Designing a minibinder against a bacterial plasmid stabilization protein

The target is a plasmid stabilization protein from bacteria.

Target sequence: MKIIISPRAEKELKKITKIDQIAIARKIRLIKESPVILNEEKLSGYKNIYRVRIGEYRIVYRRTVKEIYIVLIGHRKDIYRLVDQFFR

Starting binder sequence: NIIIDGVRKYIPEFSDEELKRIAEIQNENKEFYEYVSKTVSLIAAAKGKELKEDLIFLLKLVLSAALAQ

Predicted structure:
Amino acid sequence: MKIIISPRAEKELKKITKIDQIAIARKIRLIKESPVILNEEKLSGYKNIYRVRIGEYRIVYRRTVKEIYIVLIGHRKDIYRLVDQFFR
Amino acid sequence: NIIIDGVRKYIPEFSDEELKRIAEIQNENKEFYEYVSKTVSLIAAAKGKELKEDLIFLLKLVLSAALAQ
Repeated sequence: MKIIISPRAEKELKKITKIDQIAIARKIRLIKESPVILNEEKLSGYKNIYRVRIGEYRIVYRRTVKEIYIVLIGHRKDIYRLVDQFFR
Repeated sequence: NIIIDGVRKYIPEFSDEELKRIAEIQNENKEFYEYVSKTVSLIAAAKGKELKEDLIFLLKLVLSAALAQ
């Protein structure tokens, strides 16, 4: 299974403290490696779009059989606004 | 150079052509160079397998994104 990170998500990731970058990277690695992802939430109204939490951050991704595409990384306060902006 | 040697050591699945492209991007982008350099240094200094693996994965995400552009 392939993991791709969007330019926008990568930009946000690199702005965060290195400690939080490491924690987020670990969460993404677990999404790739685990057959079952605990606390994954499917985003209502969007096909194959999911969200997971890590500390104060949220990772929004598209998941298919072949790949995981990291769409957005953002603070919990901003993630709903970012999702609305990104998708419509 | 020492940074590209570090990338080769920690992420051996990158081809010589991919490493050459990463080196070109580093030469043209100081911010990218500094990010990769710091991350490689943190990998070298990491205590414990789990921290080291998380840092290597982070580096791989960023380098793969750069190569895709």

All structures and outcomes here are computed predictions, and none has been checked by experiment.

The first mutant is Gln26Met/Leu42Asp, and predicted affinity falls steeply. In the starting binder, Leu42 on helix 3 rests against the target's Lys18, while Gln26 on helix 2 has no consistent target contact. The mutant cannot be placed reliably on the target. Aspartate may be a poor match for the nonpolar stem of the lysine, despite its opposite charge, but either substitution could be responsible.

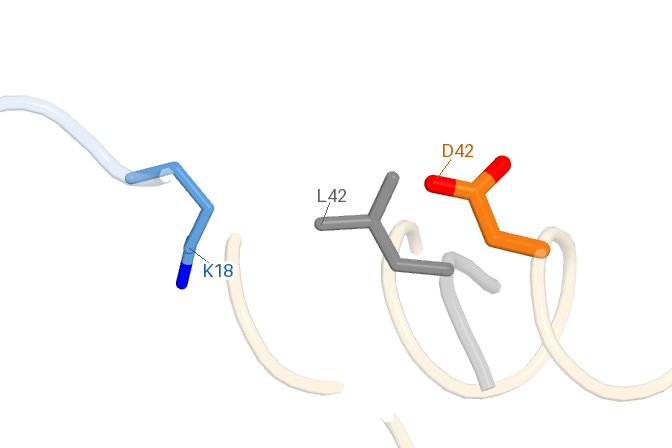
Leu42Asp is overlaid on the earlier pose beside target Lys18, with the old side chain gray, the new one orange and target residues blue. Throughout, dashed lines are the polar contacts of just the one model drawn; the description keeps to bonds found in a majority of the models.

With Tyr35Phe, predicted affinity falls. Tyr35, on binder helix 3, lies against the target's Lys14 and Gln21 and hydrogen bonds to the glutamine. Phenylalanine keeps the Lys14 contact but loses Gln21, which suggests that the hydroxyl matters. A new salt bridge from binder Glu31 to target Lys14 does not make up the difference.

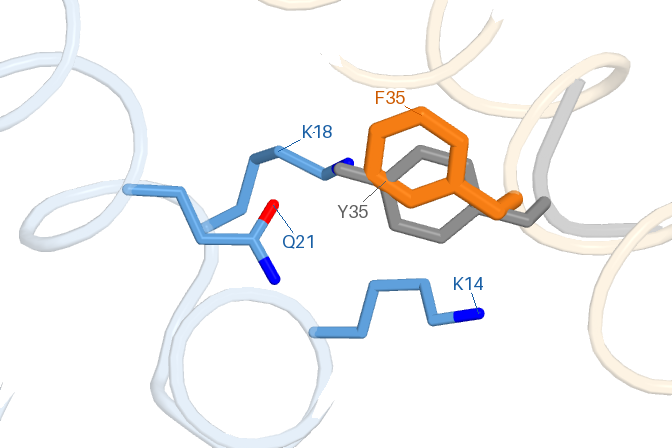
Tyr35Phe is shown with target Lys14, Lys18 and Gln21.

Leu55Pro makes predicted affinity fall sharply. Leu55, on binder helix 4, covers the target's Ile22, and with proline no dependable complex emerges. Proline lacks the backbone amide hydrogen that a helix needs, so it probably distorts the helix that carries most of the interface.

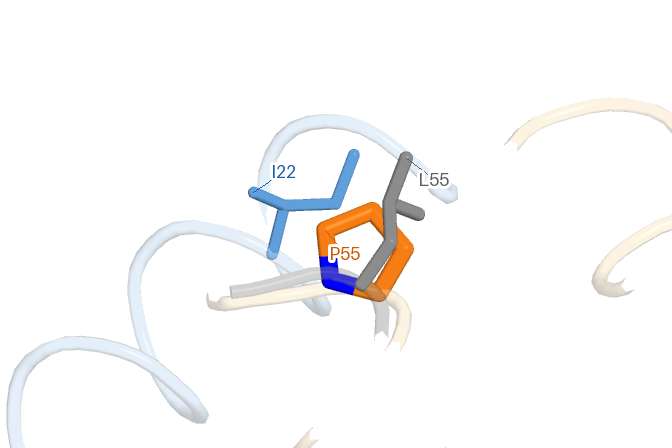
Leu55Pro is overlaid on the earlier pose beside target Ile22.

Predicted affinity also falls a long way with Tyr35Glu. The ring that met the target's Lys14 and Gln21 is gone, and the binding mode becomes uncertain. An acid might seem a natural partner for lysine, but phenylalanine did less harm, so a broad packing surface appears more useful here than negative charge.

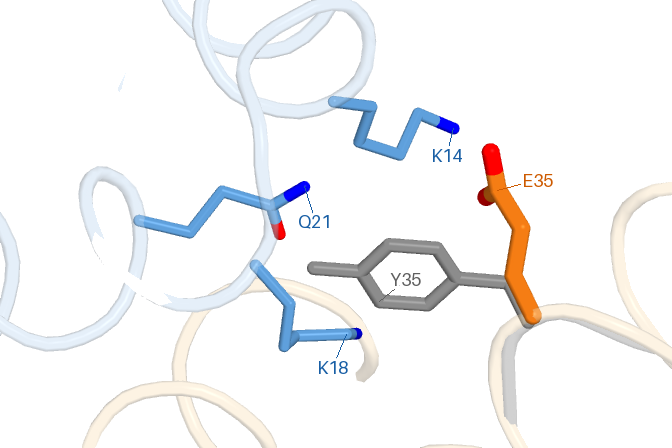
Tyr35Glu is overlaid on the earlier pose near target Lys14, Lys18 and Gln21.

Phe57Ala brings a large fall in predicted affinity. From binder helix 4, Phe57 nestles among the target's Ile3, Ala25, Ile28 and Arg29. A methyl group cannot span this mostly nonpolar patch, and the mutant finds no convincing position on the target. The ring is likely a main anchor.

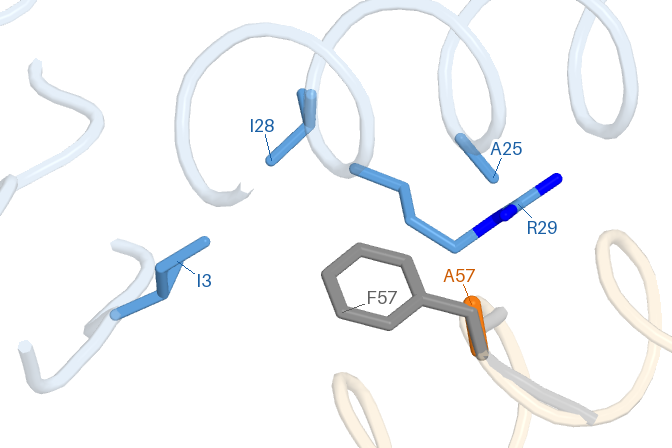
Phe57Ala is overlaid on the earlier pose among target Ile3, Ala25, Ile28 and Arg29.

For Phe57Gln/Leu58Asn, predicted affinity falls heavily. Next to the Phe57 ring, binder Leu58 normally fits against the target's Leu13, Gln21 and Ala25. With amides at both positions, the complex is no longer well defined. Burying polar groups without hydrogen bond partners is costly, which may explain the loss, although the two effects cannot be separated.

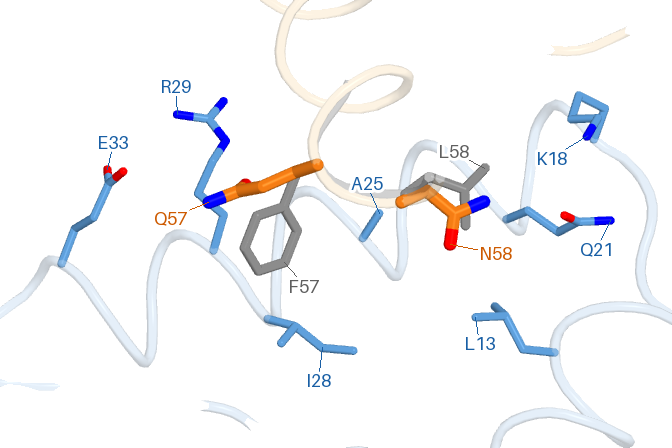
Phe57Gln/Leu58Asn is overlaid on the earlier pose near target Leu13, Gln21, Ala25, Ile28 and Arg29.

Next is Asp54Gln, and predicted affinity falls far. Asp54, on binder helix 4, leans on the target's Arg26 and forms a salt bridge with its Arg29. Glutamine is longer and neutral, and it gives no trustworthy bound structure. A short acid seems well suited to these arginines.

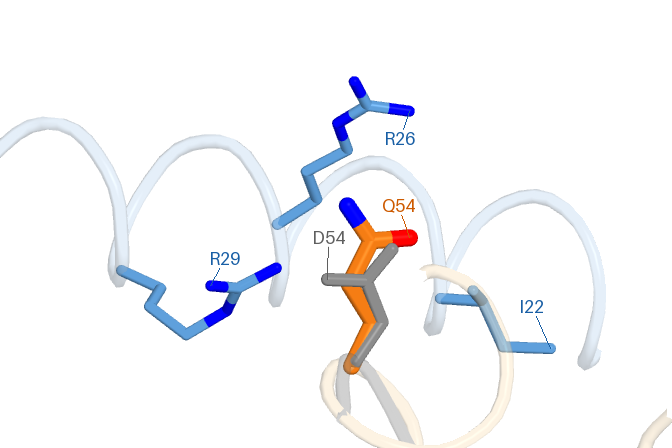
Asp54Gln is overlaid on the earlier pose near target Ile22, Arg26 and Arg29.

Glu53Asp/Leu58Phe produces a steep fall in predicted affinity. Glu53, on binder helix 4, ordinarily pairs with the target's Arg29, and Leu58 sits against its Leu13, Gln21 and Ala25. The mutant's placement is too uncertain to assign new contacts. The shorter acid may not reach its partner, the ring may crowd the leucine's site, or both.

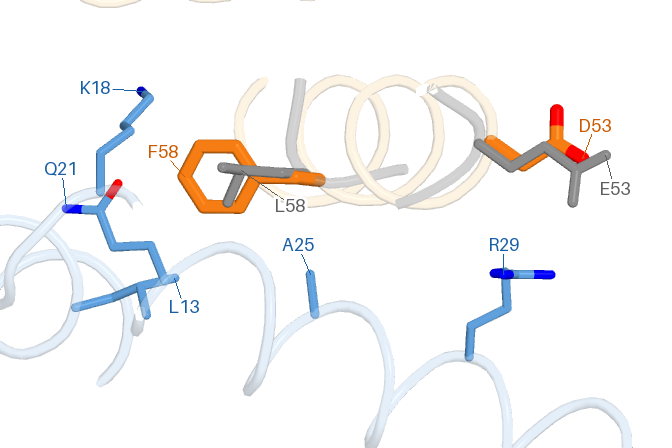
Glu53Asp/Leu58Phe is shown with target Leu13, Gln21, Ala25 and Arg29.

With Glu50Ile/Asp54Trp, predicted affinity falls drastically. Binder helix 4 gives up the acids that link position 50 to the target's Arg26 and position 54 to its Arg29, and no clear binding mode remains. Bulky uncharged groups probably suit this basic patch poorly. Since changing Asp54 alone was already very damaging, this mutant says little about Glu50.

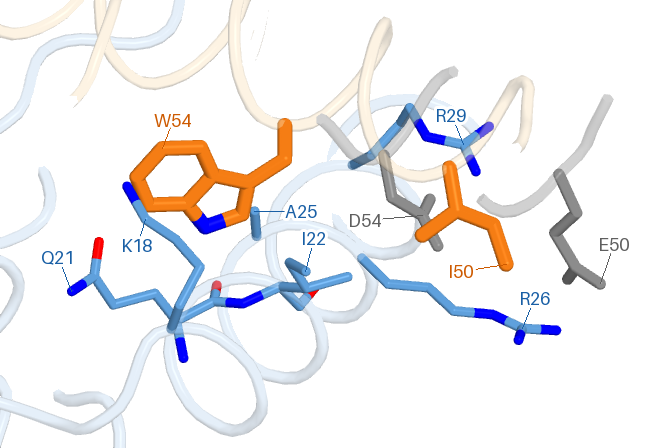
Glu50Ile/Asp54Trp is overlaid on the earlier pose near target Ile22, Ala25, Arg26 and Arg29.

Predicted affinity falls with Tyr35Arg. Like tyrosine, arginine lies along the target's Lys14 and hydrogen bonds to its Gln21, and it adds a salt bridge to target Glu10. However, it also puts positive charge near target Lys18, which loses its hydrogen bond to binder Thr39. Binder Leu58 leaves target Leu13, while Phe57 and Leu61 on the binder gain contacts. Repulsion and altered packing plausibly outweigh the gains, and the starting binder remains the best design so far.

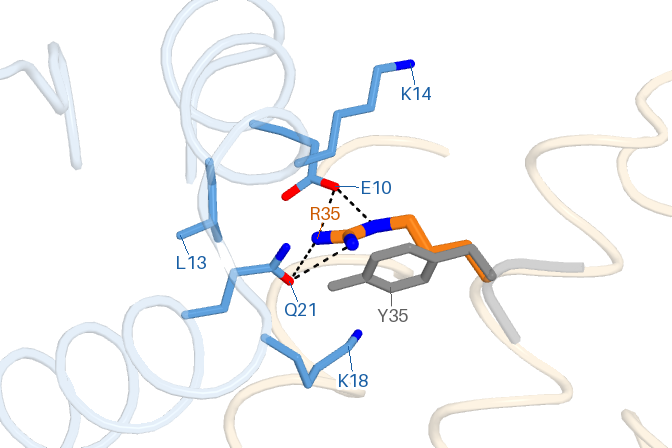
Tyr35Arg is shown with target Glu10, Lys14, Lys18 and Gln21.

With Ser64Asn, predicted affinity rises. Neither serine nor asparagine makes a lasting target contact from this position on binder helix 4, so the contacts do not explain the gain. This mutant becomes the best design so far, and Asn64 is carried forward.

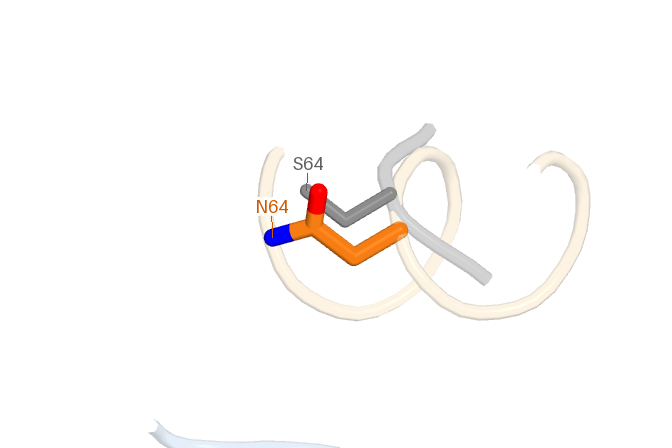
Ser64Asn is shown with no target residue close enough to draw.

Leu55Ile makes predicted affinity rise again. Isoleucine meets the target's Ile22 as leucine did, although binder Leu51 loses its own contact with that residue. The branched side chain may fit Ile22 better while, unlike proline, preserving the helix's hydrogen bonds. Ile55 joins Asn64 in the best design so far.

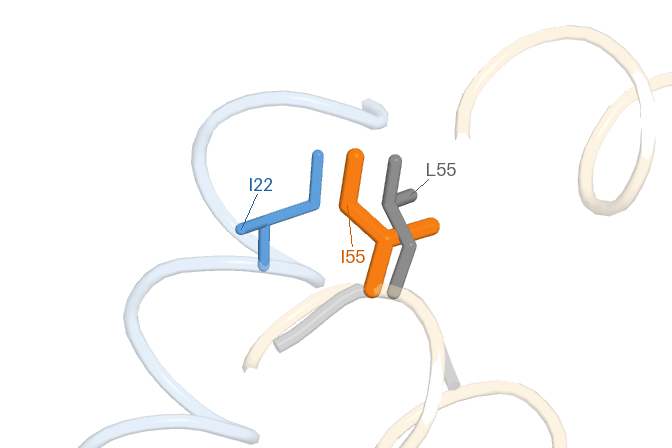
Leu55Ile is shown with target Ile22.

For Leu42Phe/Leu61Phe, predicted affinity falls sharply. Binder position 42 still rests on the target's Lys18. On helix 4, Leu61 only grazed the target's Ile3, Ile5 and Ile28, whereas phenylalanine presses against these and Leu13. Meanwhile binder Glu53, Phe57 and Leu58 lose their contacts with target Arg29, Ile3 and Leu13, respectively. The ring at 61 may gain its packing by displacing its neighbors, though position 42 could share the blame.

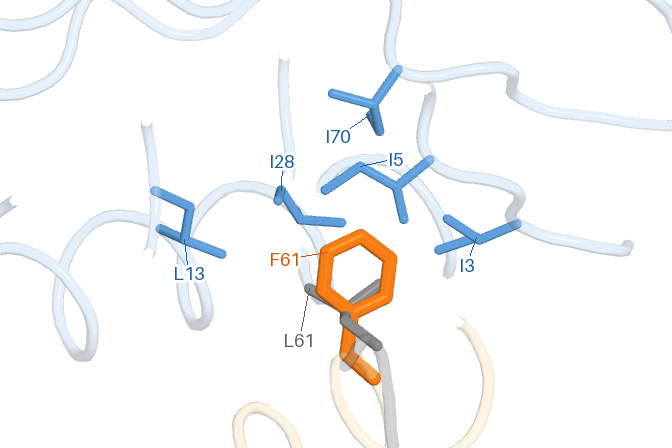
Leu61Phe is shown with target Ile3, Ile5, Leu13 and Ile28.

Asn29Ser leads to a large fall in predicted affinity. Asn29 lies in a binder loop and has no regular partner on the target, yet the serine mutant cannot be positioned with any certainty. Interface contacts offer no explanation. Asparagine often stabilizes turns, so an effect on the binder's fold is possible.

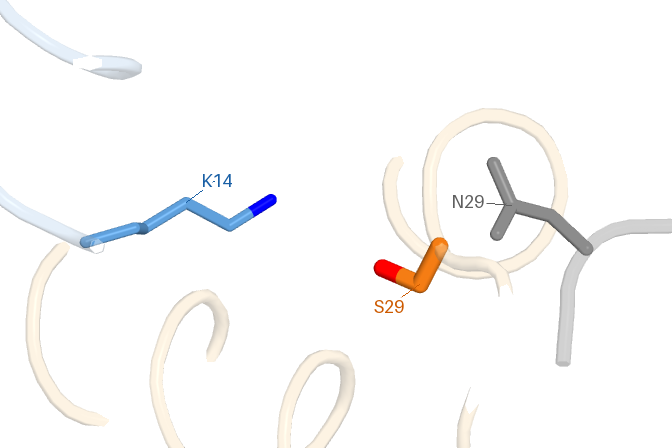
Asn29Ser is overlaid on the earlier pose with target Lys14.

Glu53Lys leaves predicted affinity essentially unchanged. The salt bridge to the target's Arg29 disappears, and lysine lies against that arginine despite their like charges. The bridge therefore seems dispensable, perhaps because binder Asp54 still pairs with the same arginine. The best design so far keeps Glu53.

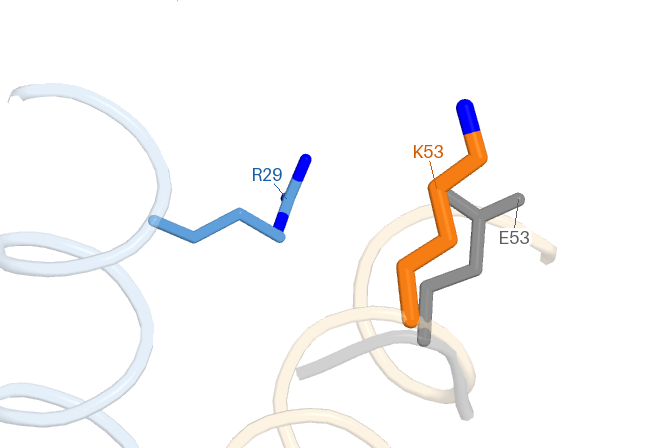
Glu53Lys is shown with target Arg29.

Predicted affinity falls steeply with Leu58Tyr. Leucine fitted against the target's Leu13, Gln21 and Ala25, whereas tyrosine yields no reliable complex. The site probably needs a medium-sized nonpolar side chain, a reading consistent with the double mutants that put asparagine or phenylalanine here.

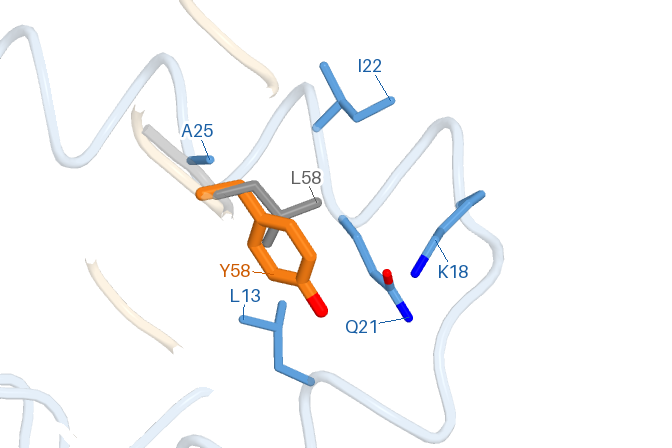
Leu58Tyr is shown with target Leu13, Gln21 and Ala25.

For Tyr33Lys/Ala65Val, predicted affinity rises. Ala65, on binder helix 4, touched only the target's Glu10, while valine also reaches its Ile5 and Pro7. Nearby, binder Leu61 settles onto target Ile5, and binder Val62 onto target Lys14. Position 33, on helix 3, has no persistent target contact before or after. Valine filling spare room is the likelier cause, but neither substitution is tested alone. Both enter the best design so far.

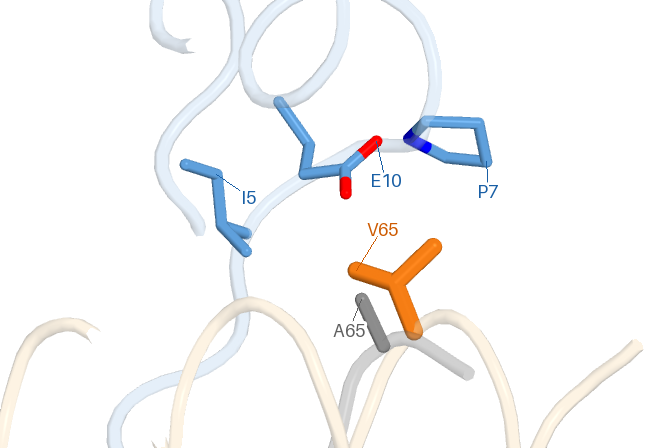
Ala65Val is shown with target Ile5, Pro7 and Glu10.

Asp54Glu makes predicted affinity fall a long way. Glutamate still leans on the target's Arg26, but its salt bridge now goes to that residue instead of Arg29, and binder Val62 loses touch with target Lys14. Because the charge is unchanged, the length of the side chain, and hence which arginine it meets, appears to matter.

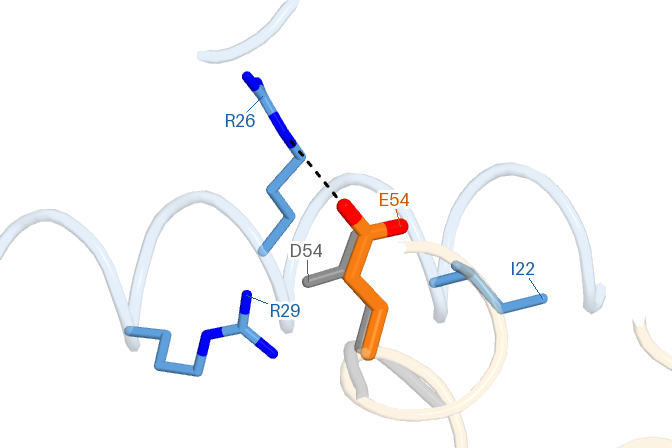
Asp54Glu is shown with target Ile22, Arg26 and Arg29.

With Val62Tyr, predicted affinity falls heavily. On binder helix 4, tyrosine keeps valine's contact with the target's Lys14 and adds its Glu10, but binder Leu58 comes away from target Leu13. The ring may prop the helix off the surface. The same Leu58 contact was lost in Tyr35Arg and Leu42Phe/Leu61Phe, which also added contacts yet fared worse.

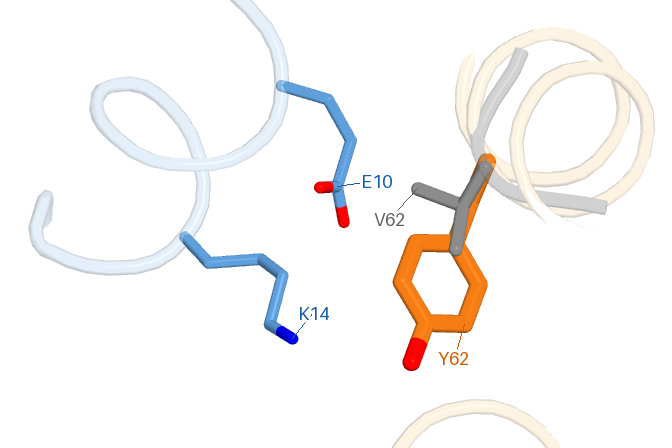
Val62Tyr is shown with target Glu10 and Lys14.

The best design overall is Tyr33Lys/Leu55Ile/Ser64Asn/Ala65Val. Its predicted affinity is far above that of the starting binder, and its interface is modelled with confidence.

Final binder sequence: NIIIDGVRKYIPEFSDEELKRIAEIQNENKEFKEYVSKTVSLIAAAKGKELKEDIIFLLKLVLNVALAQ

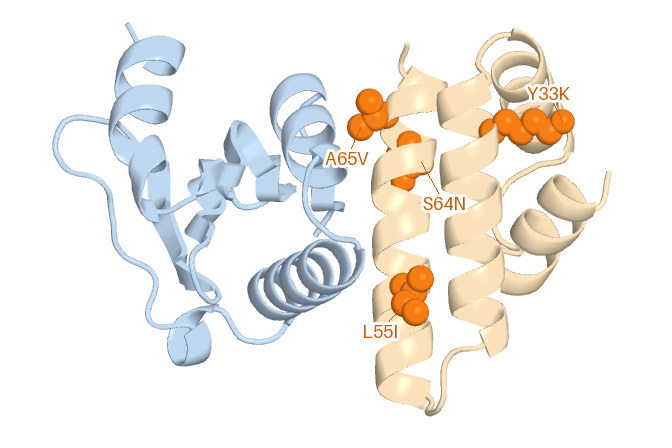
The final complex is shown with the target pale blue, the binder pale orange and the side chains that differ from the start as orange spheres.

Against this target, the predictions favor a closely fitted nonpolar face on binder helix 4. It has an aromatic ring at 57 for the target's Ile3, Ala25, Ile28 and Arg29, leucine at 58 for its Leu13, Gln21 and Ala25, and isoleucine at 55 for its Ile22. Modest aliphatic side chains at binder positions 61, 62 and 65 extend that face over target Ile5, Pro7, Glu10 and Lys14.

Among polar contacts, the predictions favor aspartate at binder position 54, paired with target Arg29, and tyrosine at 35, which offers a ring to target Lys14 and a hydrogen bond to target Gln21. The best design also retains Thr39 and Leu42 against target Lys18 and Glu50 against target Arg26, though none is tested alone. Binder position 53 tolerates a charge reversal, and asparagine is preferred to serine at 29 and 64 for reasons the contacts do not reveal.

The changes to avoid, by these predictions, are proline within helix 4, small or polar replacements at 57 and 58, a charge at 35, and a longer or neutral residue at 54. Every mutant with a new aromatic ring at 58, 61 or 62 also loses much predicted affinity, so added bulk seems useful only where it leaves the central contacts in place.